Interviewer: The target is the molybdopterin synthase sulfur carrier subunit from Pseudomonadota, possibly a single domain of it.
Target sequence: MSKPITLLYFAWLRERIGLAHEEIVLPDDVDTVEALIGYLRARGPRYAEALRPHETIRCAINQDFVEAGSRIHANDEVAFFPPVTGG
Starting antibody Fv, heavy chain (HC) then light chain (LC), each numbered sequentially: VH: QVQLVQSGAEVKKPGASVKVSCKASGYTFKYYNIHWVRQAPGQGLEWMGWIYPSNGRTNFAQIFQGRVTLTRDTSISTAYMDLNRLKSDDTAVYYCARSEMHVRGVSLGGMDVWGAGTTVTVSS VL: DIQMTQSPSSLSASVGDRVTITCQASQDINNALNWYQQQPGKAPKLLIYDATNLQTGVPSRFSGSGSGTDFTFTISSLQPEDIGTYYCQQSYLGFTFGGGTKLEIK

The two are predicted to dock like this:
Amino acid sequence: MSKPITLLYFAWLRERIGLAHEEIVLPDDVDTVEALIGYLRARGPRYAEALRPHETIRCAINQDFVEAGSRIHANDEVAFFPPVTGG
Amino acid sequence: QVQLVQSGAEVKKPGASVKVSCKASGYTFKYYNIHWVRQAPGQGLEWMGWIYPSNGRTNFAQIFQGRVTLTRDTSISTAYMDLNRLKSDDTAVYYCARSEMHVRGVSLGGMDVWGAGTTVTVSS
Amino acid sequence: DIQMTQSPSSLSASVGDRVTITCQASQDINNALNWYQQQPGKAPKLLIYDATNLQTGVPSRFSGSGSGTDFTFTISSLQPEDIGTYYCQQSYLGFTFGGGTKLEIK
């Protein structure tokens, strides 16, 4: 089954990727935040540069912070933030 | 261009309710917060609450809890503020303003786009 | 509630002066502090976000600094069009405005 999700990008992630948000359909085997990051990085150089290893990127699902092992379900709103470093 | 267009001025009697609208254009409405901020004559800015249109989640200043209702209609990119049991000290200009989605404890900028304001006058 | 104490409440300065406004939070808010200008009869306008970042289209004479509980807003060389009231606002937990600083030009 396909998984439609919404992706939101903030701060310098948005600038590097060139999008504030997008809607995509994930393959069934992309079912965690960690797997999603790998999937997005494979899409091209902008994504790979923006989405460095998860330890530097914060993630929220439906406005709640989550860990890399957290599961993604259809229609989730997945947000990516830089680390909380002074601006 | 990004803009927020508010409904026109209202004159109400004490005890009535008012509904102010805020129509967004030029951006994807449902992924940004809409705040409501009021300003009584000669006074400072007072934050009332926000709504996140994607899911309808709201957050309110404690003093407005139970009196204010925030809603939206994503099909027409419009947010609404209802204030009930009006008193004379609710006379103010009511602004809507856009910000990034809020995640608790994270700073994602400020209110970067504002409506022109809606004057609500409450008098007997 | 996070209280924002803004000072001074008003000030008068001459064109060309350096103007400084301060804002203090009742608890650590990291960098979640924004600055707004409101000119008479107009809606507020965002000038500085996340303590130090200049909003697009805002002149470089405006700047912000600080983190934690103590924040400073500076106009390096005051211009006639800078008249108005300035507000700080925290966005860490809830959204609280400072009391405002009314700036008059001598």
């Amino acid at each position: 089954m396909s998984k439609p999700i919404t992706l939101l990008y903030f701060a310098w992630l948005r600038e590097r990727i060139g999008l504030a948000h997008e809607e995509i359909v994930l393959p069934d085997d992309v079912d965690t935040v960690e797997a999603l990051i790998g999937y997005l990085r494979a899409r091209g150089p902008r994504y790979a540069e923006a989405l460095r290893p998860h330890e530097t990127i914060r993630c929220a699902i439906n406005q709640d912070f989550v860990e890399a092992g957290s599961r993604i379900h259809a229609n989730d709103e997945v947000a990516f933030f830089p680390p909380v470093t002074g601006g | 261009q990004v803009q927020l267009v508010q409904s026109g001025a209202e004159v109400k009697k004490p005890g009535a309710s008012v509904k102010v609208s805020c129509k967004a254009s030029g951006y994807t409405f449902k992924y940004y917060n809409i705040h409501w901020v009021r300003q009584a004559p000669g006074q400072g800015l007072e934050w009332m609450g926000w709504i996140y249109p994607s899911n309808g989640r709201t957050n309110f200043a404690q003093i407005f809890q139970g009196r204010v209702t925030l809603t939206r209609d994503t099909s027409i990119s419009t947010a609404y503020m209802d204030l009930n049991r009006l008193k004379s000290d609710d006379t103010a200009v009511y602004y809507c303003a856009r910000s990034e989605m809020h995640v608790r404890g994270v700073s994602l900028g400020g209110m970067d786009v504002w409506g022109a304001g809606t004057t609500v006058t409450v008098s007997s | 509630d996070i209280q924002m104490t803004q000072s001074p409440s008003s000030l008068s300065a001459s064109v060309g002066d350096r103007v400084t406004i301060t804002c203090q939070a009742s608890q650590d808010i990291n960098n979640a502090l924004n600055w707004y200008q409101q000119q008479p009869g107009k809606a507020p306008k965002l000038l500085i976000y996340d303590a130090t970042n200049l909003q697009t289209g805002v002149p470089s004479r405006f700047s912000g600094s600080g983190s934690g509980t103590d924040f400073t807003f500076t106009i390096s060389s005051l211009q006639p069009e800078d008249i108005g009231t300035y507000y700080c606002q925290q966005s860490y937990l809830g959204f609280t405005f400072g009391g405002g600083t009314k700036l008059e030009i001598k």
Nothing here is measured: the structures are computed, and every change in binding is inferred from how a structure prediction model scores that variant's interface. The first variant has glycine in place of LC Asn31. What does the asparagine do?

Designer: It sits in CDR-L1, at the edge of the interface, and only grazes the target's Thr85 and Gly86. The mutation is predicted to leave binding about the same, so the working design stays as it was. Gly31 makes similarly faint contact, with the target's Gly86 and Gly87. Probably there is little side-chain contact here to lose.

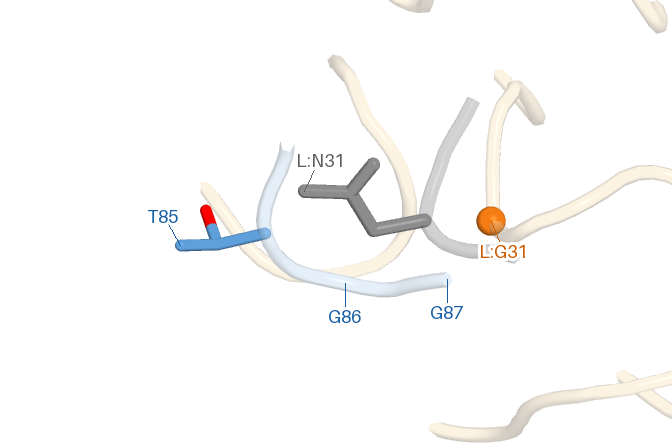
LC glycine (orange) in place of Asn31 (gray), near Thr85, Gly86 and Gly87 of the target (blue). Throughout, dashed lines are the polar contacts of just the one model drawn; only those that persist from model to model count as bonds in the text.

Interviewer: Next, three HC mutations together: arginine in place of Lys30, leucine in place of His102 and tyrosine in place of Leu108. What are the old residues touching?

Designer: Lys30, in CDR-H1, brushes the target's Glu23. The other two are in CDR-H3: His102 hydrogen-bonds to the target's Gln63 through its own backbone, and Leu108 sits against Phe10 and Phe81. Together, the mutations are predicted to diminish binding greatly. Arg30 finds no steady partner, Leu102 keeps only a faint touch on Gln63, and Tyr108 trades Phe10 for Phe65. Val103 gains contacts with Ala60 and Asp64, which evidently don't compensate. The lost backbone hydrogen bond may matter, but the three changes can't be separated.

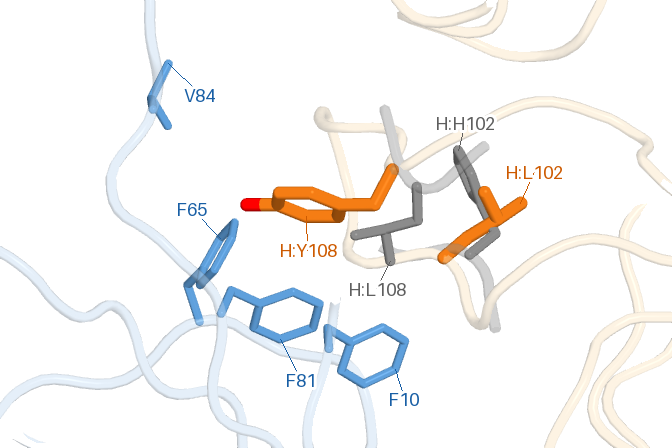
HC tyrosine in place of Leu108 and leucine in place of His102, near Phe10, Phe65, Phe81 and Val84 of the target.

Interviewer: Back to the working design, with alanine in place of HC Val103.

Designer: Val103 is in CDR-H3, resting against two of the target's aromatic residues, Phe65 and Phe81. Binding is predicted to diminish, clearly but not drastically. Ala103 still reaches both phenylalanines, while neighbouring HC Met101 loses its contact with the target's Leu8. A likely reason is size: alanine fills less of the greasy space than valine.

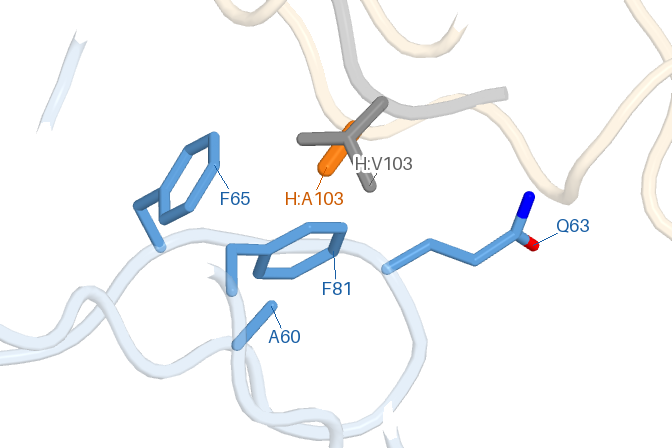
HC alanine in place of Val103, near Ala60, Gln63, Phe65 and Phe81 of the target.

Interviewer: And tyrosine in place of HC Met101?

Designer: That methionine, also in CDR-H3, lies against the target's Leu8, Phe10 and Gln63. This mutation too is predicted to diminish binding by a plain margin. Yet Tyr101 keeps all three contacts, adds Ala79, and its side chain hydrogen-bonds to the backbone of Gln63. The contacts don't explain the loss; a longer contact list is evidently no guarantee.

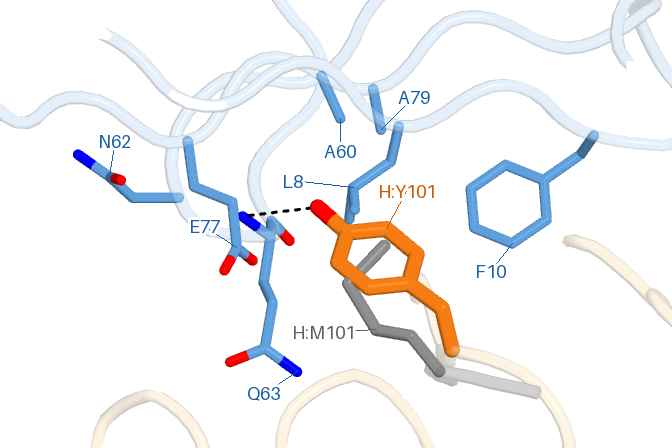
HC tyrosine in place of Met101, near Leu8, Phe10, Ala60, Asn62, Gln63, Glu77 and Ala79 of the target.

Interviewer: The next variant has three HC mutations: phenylalanine in place of Tyr32, aspartate in place of Tyr52 and isoleucine in place of Leu108.

Designer: Tyr32, in CDR-H1, lightly touches the target's Arg14 and Ala20. Tyr52, in CDR-H2, does more: it packs against Gln63 and Glu77 and hydrogen-bonds to Glu77. Leu108 covers Phe10 and Phe81. The trio is predicted to diminish binding severely, and the model can't place the variant with any confidence, so there are no new contacts to read. Aspartate would bring a negative charge close to the target's negative Glu77, a plausible contributor, but the other two mutations may share the blame.

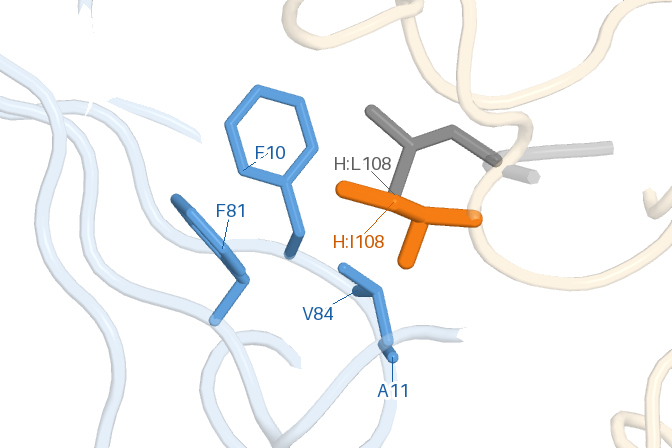
HC isoleucine in place of Leu108, near Phe10, Ala11, Phe81 and Val84 of the target.

Interviewer: Another HC trio: serine in place of Tyr31, tryptophan in place of Val103 and phenylalanine in place of Leu108. What does Tyr31 contribute?

Designer: A good deal. From CDR-H1 it packs against the target's Thr6, Leu8, His21 and Glu77, and hydrogen-bonds to Glu23. Val103 and Leu108 both lie on Phe81, with Val103 also on Phe65 and Leu108 on Phe10. A large predicted drop in binding follows, again without a trustworthy placement. Serine is far smaller than tyrosine and would give up much of that packing, though this variant alone can't show which mutation does the damage.

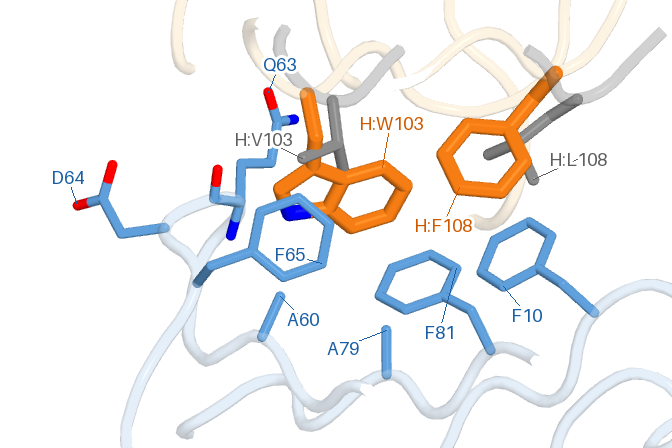
HC tryptophan in place of Val103 and phenylalanine in place of Leu108, near Phe10, Ala60, Gln63, Asp64, Phe65, Ala79 and Phe81 of the target.

Interviewer: Then a single mutation at that CDR-H1 position: glutamine in place of HC Tyr31, with the same contacts at stake.

Designer: On its own, it is predicted to diminish binding by a large margin. The model finds no reliable arrangement for Gln31. Glutamine is polar and could still hydrogen-bond, but it has no aromatic ring, and that is the likely problem. With only one change, the loss belongs to this position.

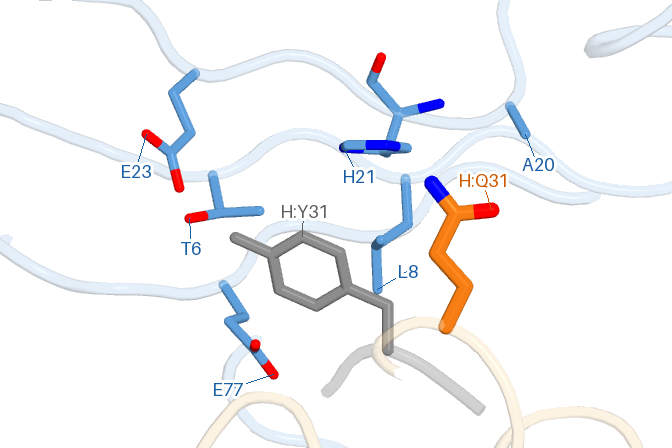
HC glutamine in place of Tyr31, near Thr6, Leu8, Ala20, His21, Glu23 and Glu77 of the target.

Interviewer: Three more on HC: glutamate in place of Tyr32, phenylalanine in place of Tyr52 and leucine in place of Val103.

Designer: To recap, Tyr32 has slight contact with the target's Arg14 and Ala20, Tyr52 packs on Gln63 and Glu77 with a hydrogen bond to Glu77, and Val103 rests on Phe65 and Phe81. Predicted binding falls steeply, and the pose is too uncertain to interpret. Phe52 lacks the hydroxyl group, so it can't replace tyrosine's side-chain hydrogen bond to Glu77. That may contribute, but the mutations aren't separated.

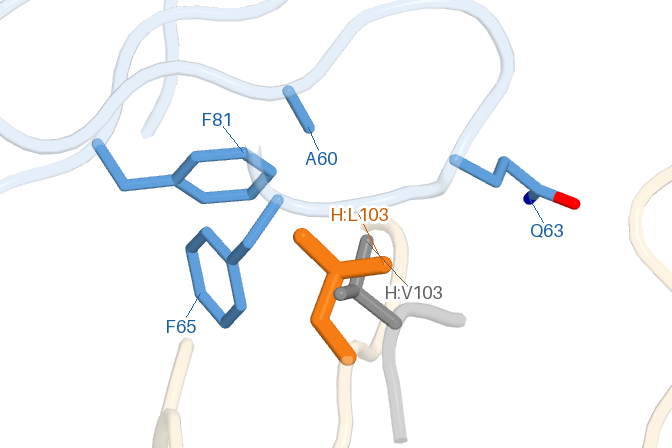
HC leucine in place of Val103, near Ala60, Gln63, Phe65 and Phe81 of the target.

Interviewer: Phenylalanine in place of HC Tyr52 comes up again, now with leucine in place of Tyr31 and methionine in place of Leu108.

Designer: All three old residues carry real contacts: Tyr31 across Thr6, Leu8, His21, Glu23 and Glu77, Tyr52 at Gln63 and Glu77, and Leu108 on Phe10 and Phe81. The combination is predicted to diminish binding greatly, once more with no dependable pose. Leu31 is greasy but not aromatic, so it may fail to stand in for the ring. That remains a guess with three mutations present.

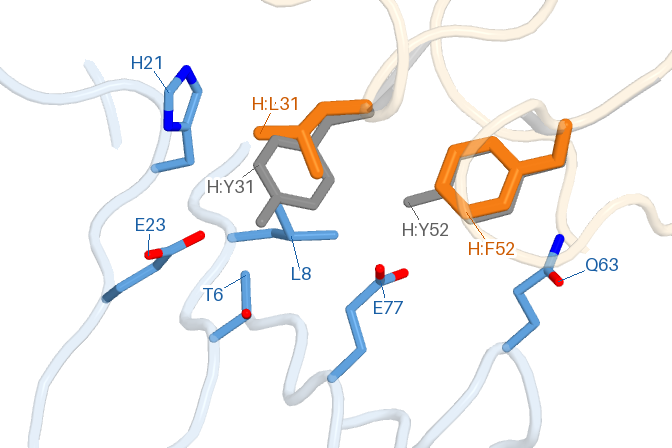
HC leucine in place of Tyr31 and phenylalanine in place of Tyr52, laid onto the earlier design's pose near Thr6, Leu8, His21, Glu23, Gln63 and Glu77 of the target.

Interviewer: The following variant mixes chains: phenylalanine in place of HC Tyr31, tyrosine in place of HC His102 and isoleucine in place of LC Asn31.

Designer: HC Tyr31 has its broad packing and the hydrogen bond to the target's Glu23, HC His102 its backbone hydrogen bond to Gln63, and LC Asn31 just a light touch on Thr85 and Gly86. Together they are predicted to boost binding, so all three carry forward into the working design. Phe31 keeps every packing contact but drops the bond to Glu23. Tyr102 keeps the backbone bond, Ile31 touches nothing steadily, and HC Val106 newly reaches Phe81. Keeping the aromatic ring probably helps Phe31 stay compatible, but the gain can't be assigned to any one mutation.

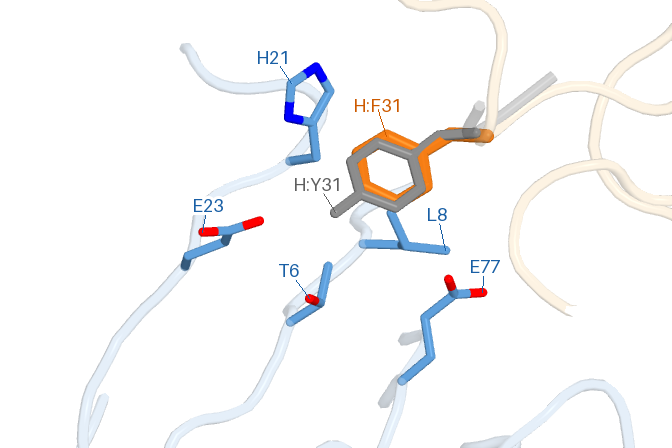
HC phenylalanine in place of Tyr31, near Thr6, Leu8, His21, Glu23 and Glu77 of the target.

Interviewer: From that updated design, arginine in place of LC Tyr92?

Designer: Tyr92, in CDR-L3, has marginal contact with the target's Gly87. Predicted binding is essentially unchanged, and the mutation isn't kept. Arg92 holds no steady contact at all, which fits a position that contributes little to begin with.

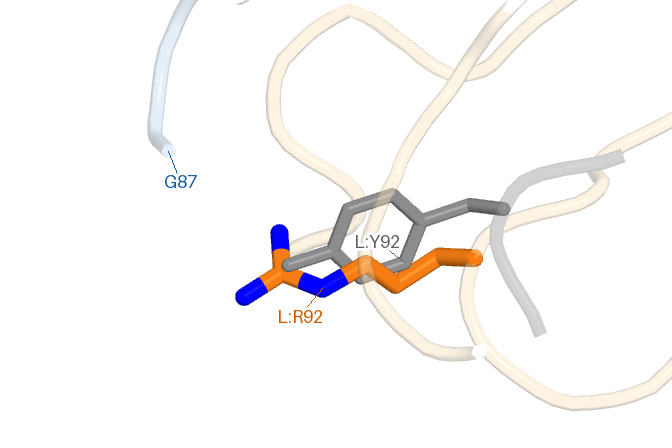
LC arginine in place of Tyr92, near Gly87 of the target.

Interviewer: Now arginine in place of HC Phe31. The target has two glutamates nearby, so could charge help?

Designer: Phe31 packs on Thr6, Leu8, His21 and Glu77. Despite the nearby glutamates, arginine is predicted to diminish binding greatly. It does form salt bridges with both Glu23 and Glu77, but of the packing only the Thr6 contact remains, and HC Arg57 loses its packing on Gln63. The new charge pairs probably don't repay the loss of the aromatic surface.

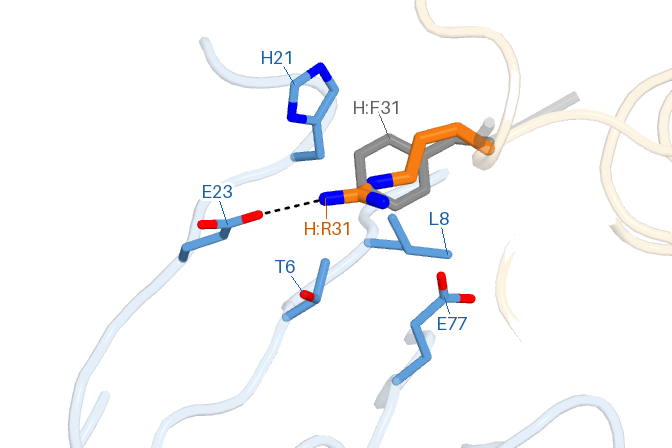
HC arginine in place of Phe31, near Thr6, Leu8, His21, Glu23 and Glu77 of the target.

Interviewer: Close by in CDR-H1, tryptophan in place of HC Thr28.

Designer: Thr28 packs against the target's His21 and hydrogen-bonds to it. The larger residue is predicted to diminish binding, by a plain rather than large margin. Trp28 keeps both interactions, so the listed contacts don't account for the result. Its much greater bulk could be a factor, but that is only a possibility.

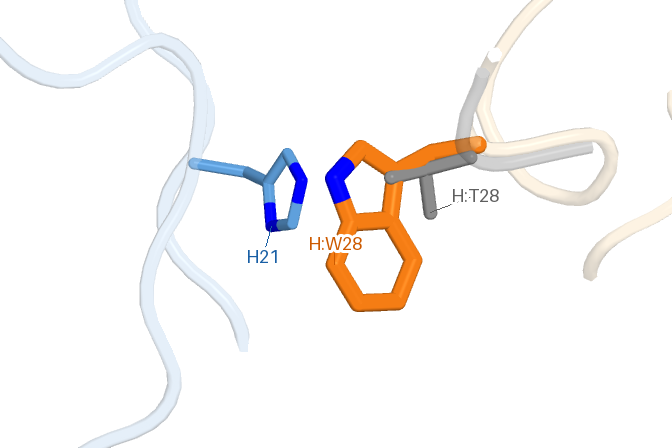
HC tryptophan in place of Thr28, near His21 of the target.

Interviewer: What about valine in place of HC Glu100?

Designer: Glu100, in CDR-H3, forms a salt bridge with the target's Arg14 and lies against Phe10. Losing it is predicted to cost a great deal of binding. Val100 still touches Phe10, but HC Leu108 no longer does. The likeliest reason is charge: uncharged valine leaves Arg14 without its partner.

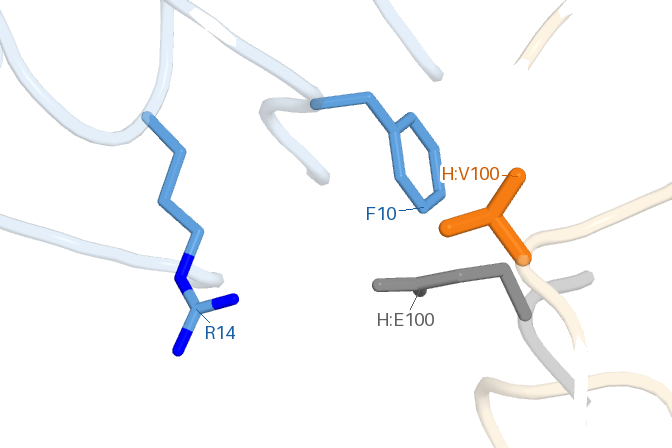
HC valine in place of Glu100, near Phe10 and Arg14 of the target.

Interviewer: Further along CDR-H3, tyrosine in place of HC Val106.

Designer: In the working design, Val106 packs on the target's Phe65 and Phe81. This single mutation is predicted to boost binding, and it joins the working design. Tyr106 keeps both phenylalanines, adds Val84, and its side chain hydrogen-bonds to the backbone of Pro82. HC Met101 also gains contact with Phe81. A larger aromatic side chain that can also hydrogen-bond plausibly suits this greasy patch better than valine.

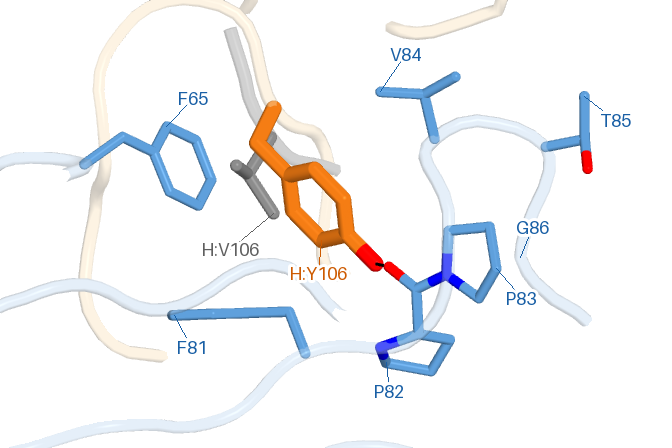
HC tyrosine in place of Val106, near Phe65, Phe81, Pro82, Pro83, Val84, Thr85 and Gly86 of the target.

Interviewer: With Tyr106 in place, the next variant has valine in place of HC Ser54.

Designer: Ser54, in CDR-H2, makes one contact, a hydrogen bond to the target's Glu77. Its replacement is predicted to diminish binding severely, and the model no longer settles on a convincing pose. Valine's side chain can't hydrogen-bond, so Glu77 probably loses a polar partner.

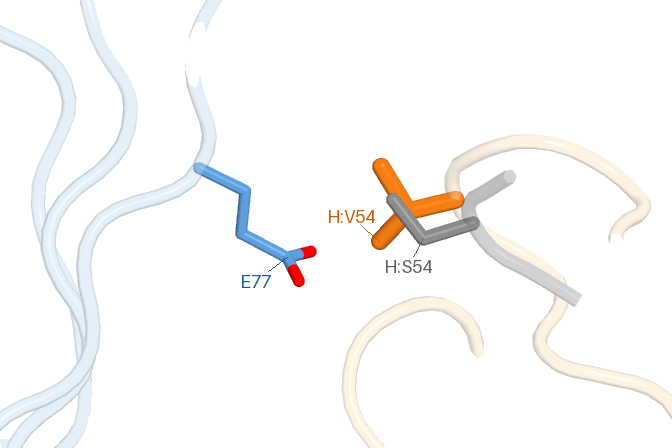
HC valine in place of Ser54, near Glu77 of the target.

Interviewer: And serine in place of HC Phe31, this time as the only mutation?

Designer: Phe31 still packs on Thr6, Leu8, His21 and Glu77. Serine is predicted to diminish binding by a large margin, with no pose worth interpreting. It is small and polar, and has no ring to cover that surface. The working design keeps Phe31.

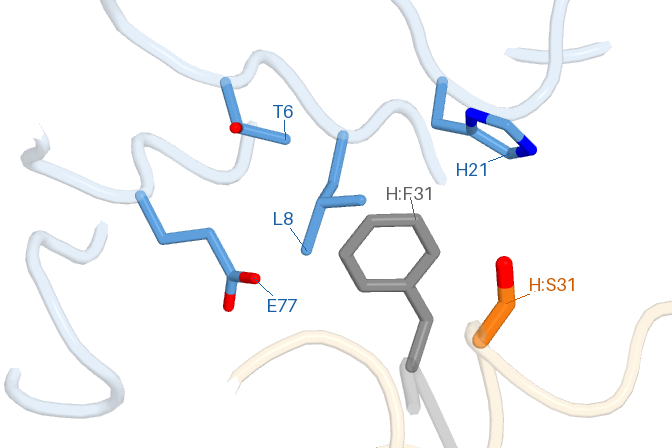
HC serine in place of Phe31, near Thr6, Leu8, His21 and Glu77 of the target.

Interviewer: Which design stands as the overall best, then?

Designer: The one carrying HC Phe31, Tyr102 and Tyr106 with LC Ile31. Its binding is predicted to be far stronger than the starting design's, and its modelled interface is confident.
Best design, HC then LC: VH: QVQLVQSGAEVKKPGASVKVSCKASGYTFKFYNIHWVRQAPGQGLEWMGWIYPSNGRTNFAQIFQGRVTLTRDTSISTAYMDLNRLKSDDTAVYYCARSEMYVRGYSLGGMDVWGAGTTVTVSS VL: DIQMTQSPSSLSASVGDRVTITCQASQDINIALNWYQQQPGKAPKLLIYDATNLQTGVPSRFSGSGSGTDFTFTISSLQPEDIGTYYCQQSYLGFTFGGGTKLEIK

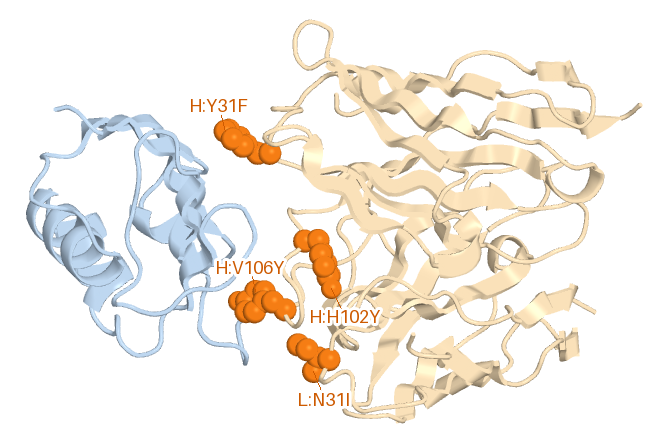
The whole complex, with the target pale blue, the binder pale orange and the side chains that differ from the start as orange spheres.

Interviewer: So what does this target want from a binder?

Designer: The predictions favor a heavy-chain interface with a greasy, aromatic core and polar or charged contacts around it. HC31 wants an aromatic ring: tyrosine and phenylalanine both work, while glutamine, arginine and serine each fail badly alone. Which of the two aromatics is better isn't isolated.

In CDR-H3, keep Glu100 for the target's Arg14, and tyrosine at 106 for Phe65, Phe81, Val84 and the backbone of Pro82. Met101 and Val103 are favored over tyrosine and alanine respectively. Leu108 looks worth keeping, though its replacements were only seen in combinations. At 102, the backbone bond to Gln63 persists with histidine or tyrosine, but the effect of that side chain remains unresolved.

In CDR-H2, keep Ser54 as a hydrogen-bonding partner for Glu77. Tyr52 also bonds there, but its replacements never appear alone. Asn55 and Arg57 contact Gln63, and Arg57 also pairs with Asp64; neither was varied.

Avoid swapping packing for charge at HC31, removing polar partners from Arg14 or Glu77, or adding bulk at HC28. LC31 and LC92 matter little in these predictions, so they offer freedom more than gain.